# Designing a nanobody against ThiS

The target is the thiamine biosynthesis protein ThiS from an unclassified Acidocella.

Target sequence: MGKTLTFFRRNLKGTTLTKLRLNVNDEPREVTAGASVAELLAELGLDTRKVAVERNREIVPRSTYAKVRLAEGDALEIVHFIGGG

Starting nanobody, numbered sequentially along the chain: QVQLQESGGGLVQAGGSLRLSCAASGSISGADAVGWYRQAPGKQRELVAAIFDDDGTYYANSVKGRFTISRDNAANTVYLQMNSLKPEDTAVYYCNVVRLTGGGKLDHYWGQGTQVTVSS

Co-folded model of the target and the binder:
């Protein structure tokens, strides 16, 4: 019986979510620490197949969006394009 | 470590063409992206063109329709065909290879650059 492990309340320390401050297309934006490029694109409502992303003036390959983590002060340029290329 | 060596730069009149080559010392077939950047005097380096590992391409607006990036994985070589050159294209052109490593880190490998000068 996971009985009732829920009956005691626990003060969870260290659970404060830290925000990162980014510059996206020259506008300030915040994301939760640990967010990937893919998660940023999802928050912006962008289709990962229809954009190109530079981080700090270097291309981020589309296949890596989910694995590349954002950092405080990152500058991103996101360019939309339609079509395969 | 991948070493990159650009070639094919030079002096050309406006309206002319050049083909840049970038020879890699190691395999580029596993790269997550390959691309070309350029840096004009007094300006920051800018991305010109890239090929991703899904063969999709990217071109900066200033070069669309004039430049074509390609690669030959068997030859470990990346190319940039530059047509209808303008004086504004004058810059040092750099080849770039990108690999994702463990921990979500991107490693960028750069060539030494080749000068392209377009006279009016």
């Amino acid at each position: 019986m996971g009985k009732t492990l829920t009956f005691f309340r626990r003060n969870l320390k260290g659970t404060t979510l830290t925000k990162l401050r980014l510059n996206v297309n020259d506008e300030p934006r915040e994301v939760t620490a640990g967010a990937s490029v893919a998660e940023l694109l999802a928050e912006l409502g962008l289709d990962t197949r229809k954009v190109a992303v530079e981080r700090n003036r270097e291309i981020v390959p589309r296949s890596t969006y989910a694995k590349v983590r954002l950092a405080e002060g990152d500058a991103l340029e996101i360019v939309h394009f339609i079509g395969g290329g | 470590q991948v070493q990159l060596q650009e070639s094919g730069g030079g002096l050309v009149q406006a309206g002319g063409s050049l083909r840049l080559s970038c020879a890699a010392s190691g395999s580029i077939s596993g790269a997550d992206a390959v691309g070309w950047y350029r840096q004009a005097p007094g300006k920051q380096r800018e991305l010109v063109a890239a090929i991703f590992d899904d063969d999709g391409t990217y071109y900066a607006n200033s070069v669309k329709g004039r430049f074509t990036i390609s690669r030959d994985n068997a030859a470990n070589t990346v190319y940039l065909q530059m047509n209808s050159l303008k004086p504004e294209d004058t810059a040092v052109y750099y080849c770039n290879v990108v690999r994702l490593t463990g921990g979500g880190k991107l490693d960028h490998y750069w060539g030494q650059g080749t000068q392209v000068t377009v006279s009016s």

All structures and binding effects here are model predictions, and experiments could tell a different story.

1. What happens when the binder's Asp54, in CDR2, changes to Glu? The design ranks worse than the start. Asp54 forms a salt bridge with the target's Arg62, whereas Glu54 finds no steady partner, and the binder's Arg45 also loses a hydrogen bond to target Arg57. The charge is the same, so the extra methylene probably leaves the carboxylate poorly placed.

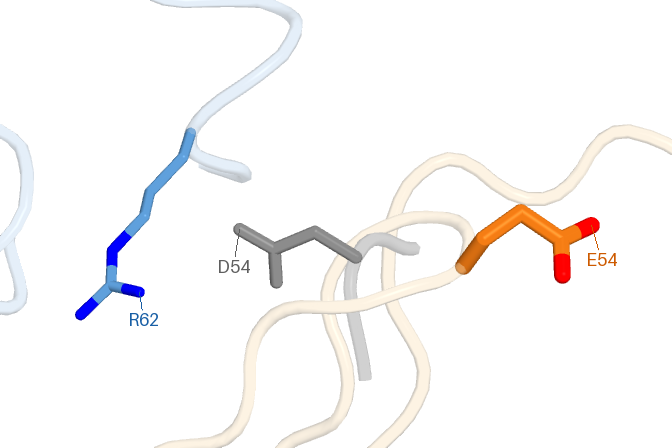
Asp54 to Glu near the target's Arg62, with the old side chain in gray, the new one in orange and target residues in blue. The close-ups each come from a single predicted structure, whose polar contacts are dashed; the text goes by what most predictions agree on, which may be fewer bonds.

2. How does changing Gly104 to Leu in the binder's CDR3 play out? Predicted affinity is about the same, and the starting design remains the running best. The glycine only grazes the target's Lys67, Val68 and Arg69. Leucine rests against Lys67, but the binder's Trp110 stops packing on target Glu58, so one contact may simply offset the other.

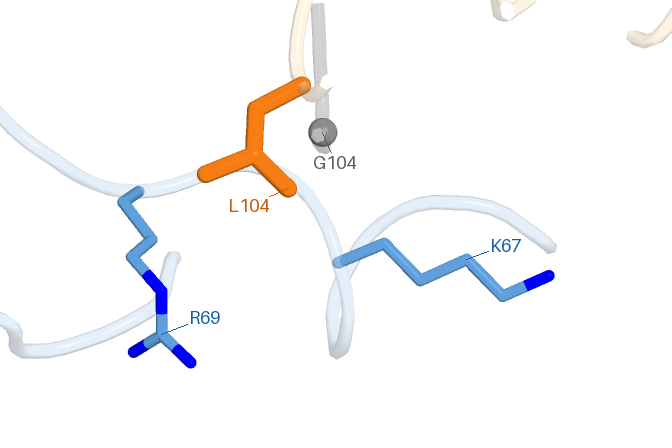
Gly104 to Leu, shown with the target's Lys67 and Arg69.

3. What about two changes to the binder, Thr57 to Glu in CDR2 and Leu100 to Arg in CDR3? The result is a large predicted loss, with no reliable binding pose. Beforehand, Thr57 brushes Phe81, Gly84 and Gly85 in the target's tail, and Leu100 lies against Thr64 and Lys67 on a target helix. Either new charge could be unwelcome, but this design cannot separate them.

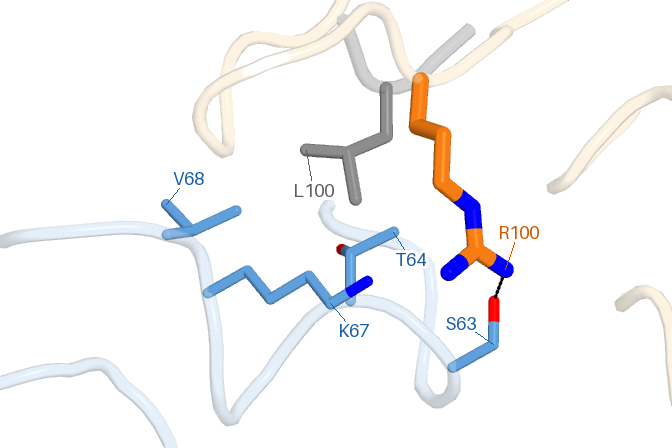
Leu100 to Arg, with the target's Ser63, Thr64, Lys67 and Val68.

4. Does it matter if the binder's Tyr58, in CDR2, becomes Phe? The modelled interaction gets stronger, making this the running best. Both rings pack against the target's Ala52, Val79 and Phe81, and the design improves even though binder Arg45 loses its hydrogen bond to target Arg57. No new contact explains the gain, though such a nonpolar patch may be better off without a hydroxyl beside it.

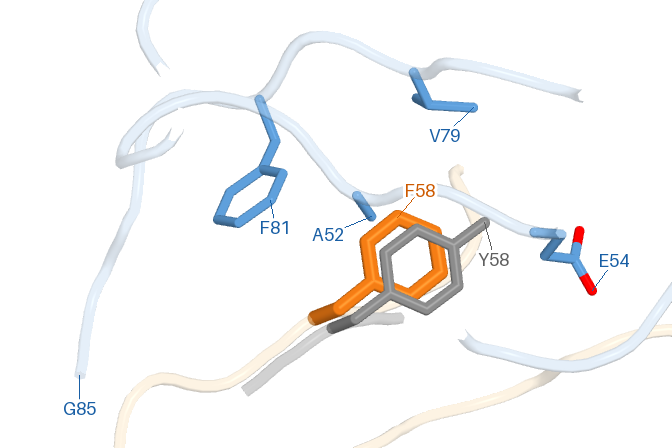
Tyr58 to Phe among the target's Ala52, Glu54, Val79, Phe81 and Gly85.

5. With Phe58 in place, what comes of changing the binder's Asp32 to Ser in CDR1 and Val98 to Phe in CDR3? The design ranks far worse, and the complex can no longer be placed with confidence. In the running best, both residues touch the target's Pro61, and Asp32 also reaches its Thr64. A phenyl ring may be too bulky for the valine's space, but the shorter serine could also be responsible.

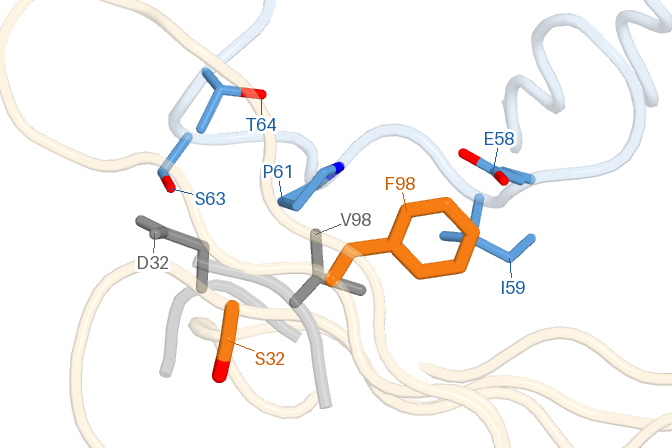
Asp32 to Ser and Val98 to Phe, with the target's Glu58, Ile59, Pro61, Ser63 and Thr64.

6. How does the binder respond to changing Asp54 to Thr? Predicted affinity decreases. The salt bridge to the target's Arg62 gives way to a glancing contact, as a neutral side chain cannot form an ion pair. Together with the glutamate result, this suggests that both the charge and the length of aspartate matter in this version of CDR2.

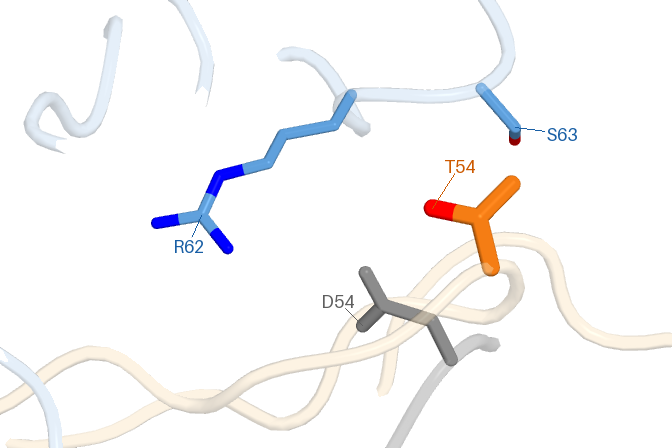
Asp54 to Thr beside the target's Arg62 and Ser63.

7. What if the binder's CDR2 takes both Phe52 to Tyr and Phe58 to Gly? This brings a predicted gain, and the pair carries forward as the running best. Tyr52 keeps the packing on the target's Ile59 and Arg62 but not on Pro61, and binder Asp53 loses its hydrogen bond to target Ser63. Gly58 gives up the ring's contacts and only skims target residues Phe81 to Gly83. However, the binder's Leu47 and Ala50 now pack on that Phe81, and its Tyr59 on Gly83. Removing the ring plausibly lets the target's tail settle closer, although neither change can be credited alone.

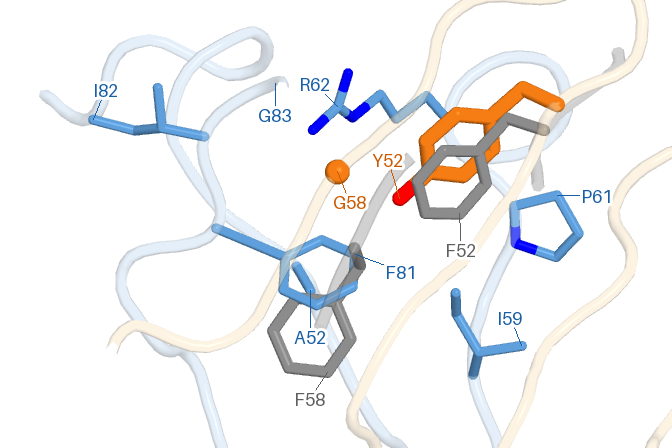
Phe52 to Tyr and Phe58 to Gly, with the target's Ala52, Ile59, Pro61, Arg62, Phe81, Ile82 and Gly83.

8. What does Val98 to Ile do in the binder's CDR3? The modelled interaction gets much weaker. Isoleucine adds the target's Ile59 to the existing Pro61 contact, and binder Asp53 regains its bond to target Ser63. Meanwhile, the binder's Gln44 stops packing on target Arg57, and its His108 and Trp110 lose hydrogen bonds to the target's Ile59 backbone and Glu58, respectively. The added carbon may nudge this whole target loop out of position.

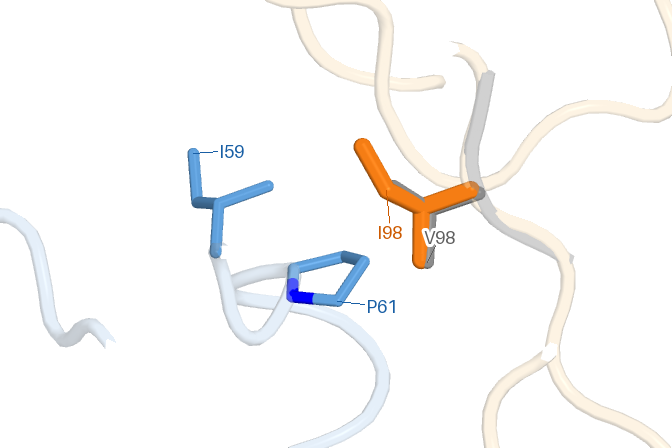
Val98 to Ile next to the target's Ile59 and Pro61.

9. What is the effect of changing the binder's Tyr52 to Thr? Predicted affinity decreases sharply, and no dependable pose emerges. The tyrosine spans the target's Ile59 and Arg62, as phenylalanine does in earlier designs. Threonine is probably too short to cover both, which points to the aromatic ring as an anchor.

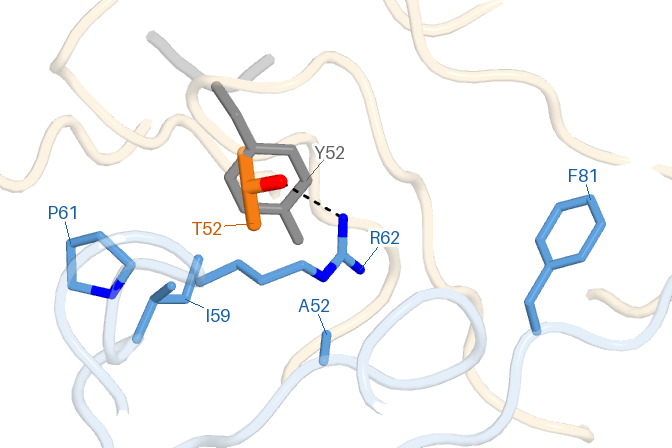
Tyr52 to Thr, with the target's Ala52, Ile59, Pro61, Arg62 and Phe81.

10. Where does His108 to Tyr, in the binder's CDR3, leave the design? It ranks about level with the running best, which stays as it is. Tyrosine reproduces the histidine's packing on the target's Glu58 and Ile59, along with the hydrogen bond to the Ile59 backbone. The binder's Lys64 also gains a contact with target Ile82, to no clear benefit. Either ring appears to serve here.

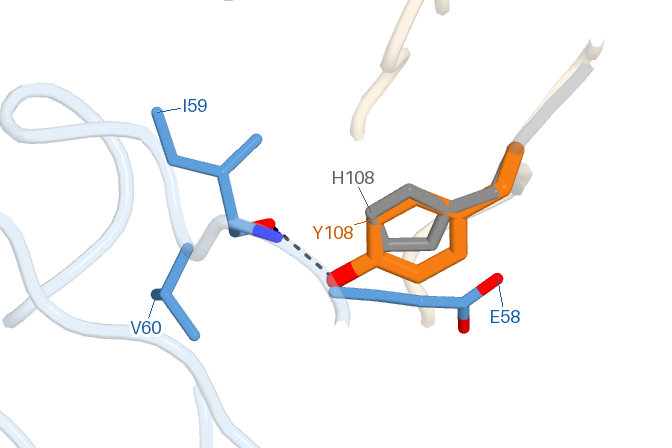
His108 to Tyr alongside the target's Glu58, Ile59 and Val60.

11. How does the binder's Gly104 to Leu change fare now that Tyr52 and Gly58 are present? This time there is a predicted loss. Glycine lightly touches the target's Lys67 and Val68, while leucine holds no lasting contact, and binder His108 loses its hydrogen bond to the target's Ile59 backbone. The leucine may restrict CDR3 while offering nothing in return, a cost that evidently depends on the rest of the design.

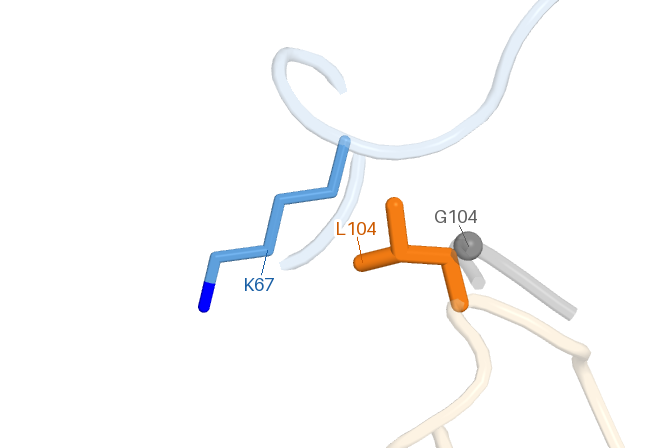
Gly104 to Leu near the target's Lys67.

12. And if the binder's His108 becomes Gln? The design ranks worse. Glutamine packs on and hydrogen bonds to the target's Glu58, but lets go of Ile59. The binder's Trp110 also loses both its bond and its packing with that Glu58, and its Gln44 no longer packs on target Arg57. A flexible amide seems to support this area less well than a flat histidine or tyrosine ring.

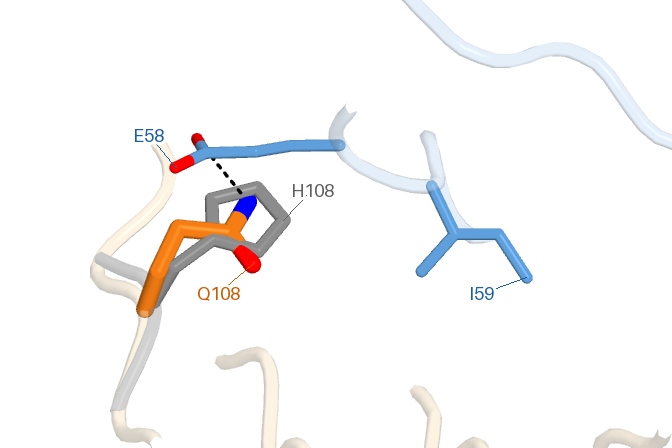
His108 to Gln, with the target's Glu58 and Ile59.

13. What does the binder's Leu100 to Arg change do on its own? The modelled interaction gets weaker. Arginine keeps the packing on the target's Thr64 and hydrogen bonds to Ser63, but puts a positive charge near Lys67, where leucine packs without any such conflict. Elsewhere, binder Asp53 bonds to target Ser63 and binder Lys64 meets target Ile82, while Trp110 stops packing on target Glu58. Charge repulsion likely helps outweigh the new contacts.

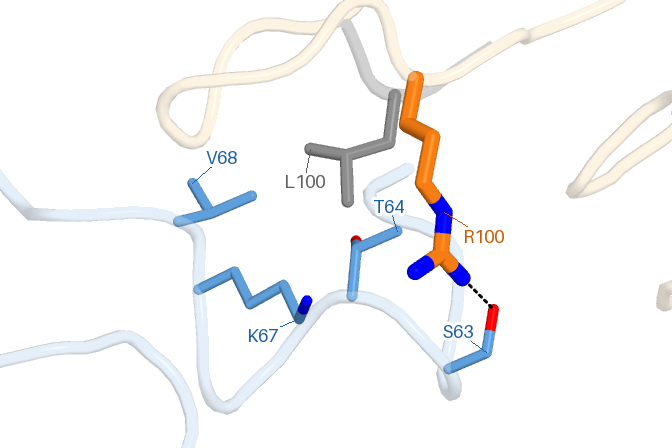
Leu100 to Arg facing the target's Ser63, Thr64, Lys67 and Val68.

14. What follows from changing the binder's Val98 to Thr? Predicted affinity increases, and this becomes the running best. Threonine touches the target's Ile59 as well as Pro61, and binder Ala33 now reaches that Ile59 too, although His108 loses both its packing and its hydrogen bond there. Isoleucine at 98 touches the same two target residues and ranks far worse, so those contacts alone do not explain the gain. Threonine may succeed by adding polarity while staying close to valine in size.

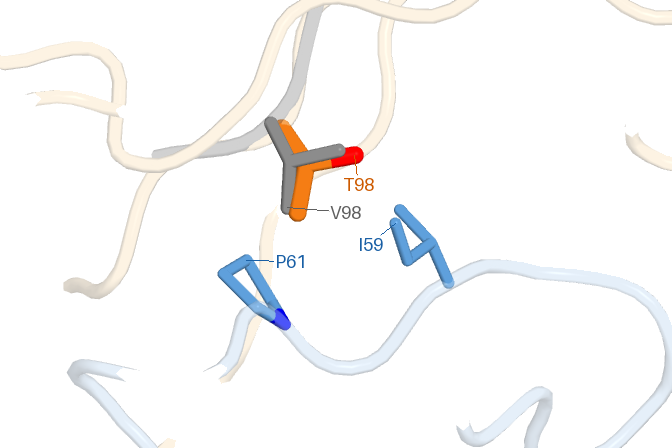
Val98 to Thr against the target's Ile59 and Pro61.

15. With Thr98 carried forward, how does Tyr59 to Leu in the binder's CDR2 compare? The modelled interaction is essentially unchanged, so the running best keeps its tyrosine. Both residues make a backbone-to-backbone hydrogen bond with the target's Ile82, and the packing merely shifts from target Gly83 to Gly84. The main chain probably does much of the work here.

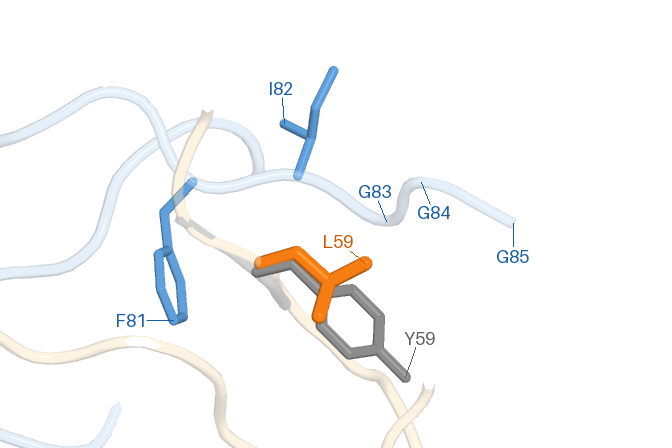
Tyr59 to Leu along the target's tail, from Phe81 to Gly85.

16. What results from pairing Tyr59 to Phe with His108 to Asn in the binder? The predicted loss is large. Phe59 keeps the backbone bond to the target's Ile82 but loses the packing on Gly83. Asn108 still packs on target Glu58 and adds a hydrogen bond to it, and binder Asp53 bonds to target Ser63. However, the binder's Ala33 and Thr98 both lose touch with target Ile59. The glutamine result casts suspicion on an amide at 108, but neither change is tested alone.

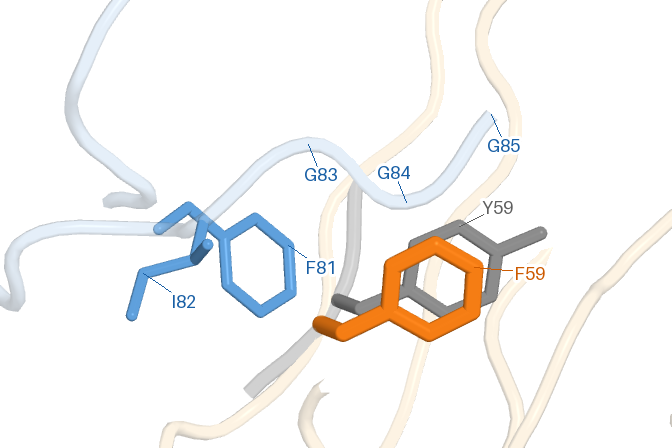
Tyr59 to Phe, shown with target residues Phe81 to Gly85.

The best design overall is design 14, which ranks far better than the start and has a confidently predicted interface. It carries Phe52 to Tyr, Tyr58 to Gly (by way of Phe) and Val98 to Thr.

Final sequence: QVQLQESGGGLVQAGGSLRLSCAASGSISGADAVGWYRQAPGKQRELVAAIYDDDGTGYANSVKGRFTISRDNAANTVYLQMNSLKPEDTAVYYCNVTRLTGGGKLDHYWGQGTQVTVSS

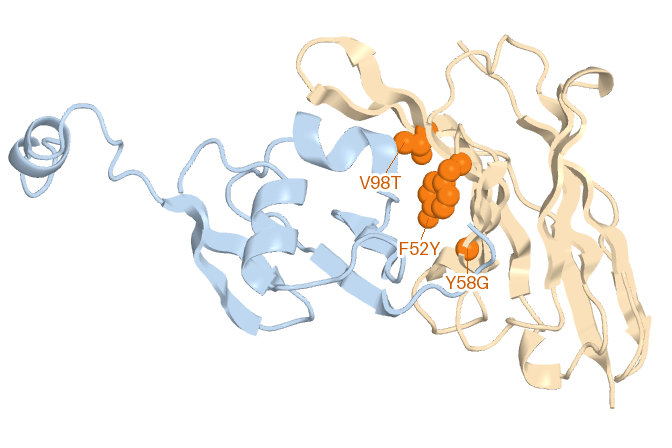
The final complex, with the target in pale blue, the binder in pale orange and the side chains that differ from the start as orange spheres.

So what does ThiS want from a binder? The predictions favor close coverage of its loop from Arg57 to Pro61. On the binder, that means an aromatic ring at 52 spanning the target's Ile59 and Arg62, and a compact residue at 98, with threonine the best tried. Asp32, Ala33 and Leu106 surround the target's Pro61, while a ring at 108, histidine or tyrosine, sits by its Glu58. The framework contributes too, with Tyr37, Gln44, Arg45 and Trp110 hydrogen bonding to the same target loop.

Along the target's helix, the predictions favor nonpolar Leu100 against Thr64 and Lys67. Aspartate is the preferred residue at binder position 54, although its salt bridge is not among the final design's contacts. At the target's tail, the best arrangement has Gly58, in combination with Tyr52, while Leu47 and Ala50 pack on target Phe81 and the backbone of binder residue 59 bonds to target Ile82.

The predictions argue against extra bulk at binder positions 98 and 104, a small side chain at 52, an amide at 108 and a positive charge at 100. Added hydrogen bonds are no guarantee of a predicted gain, since several designs make one and still rank worse.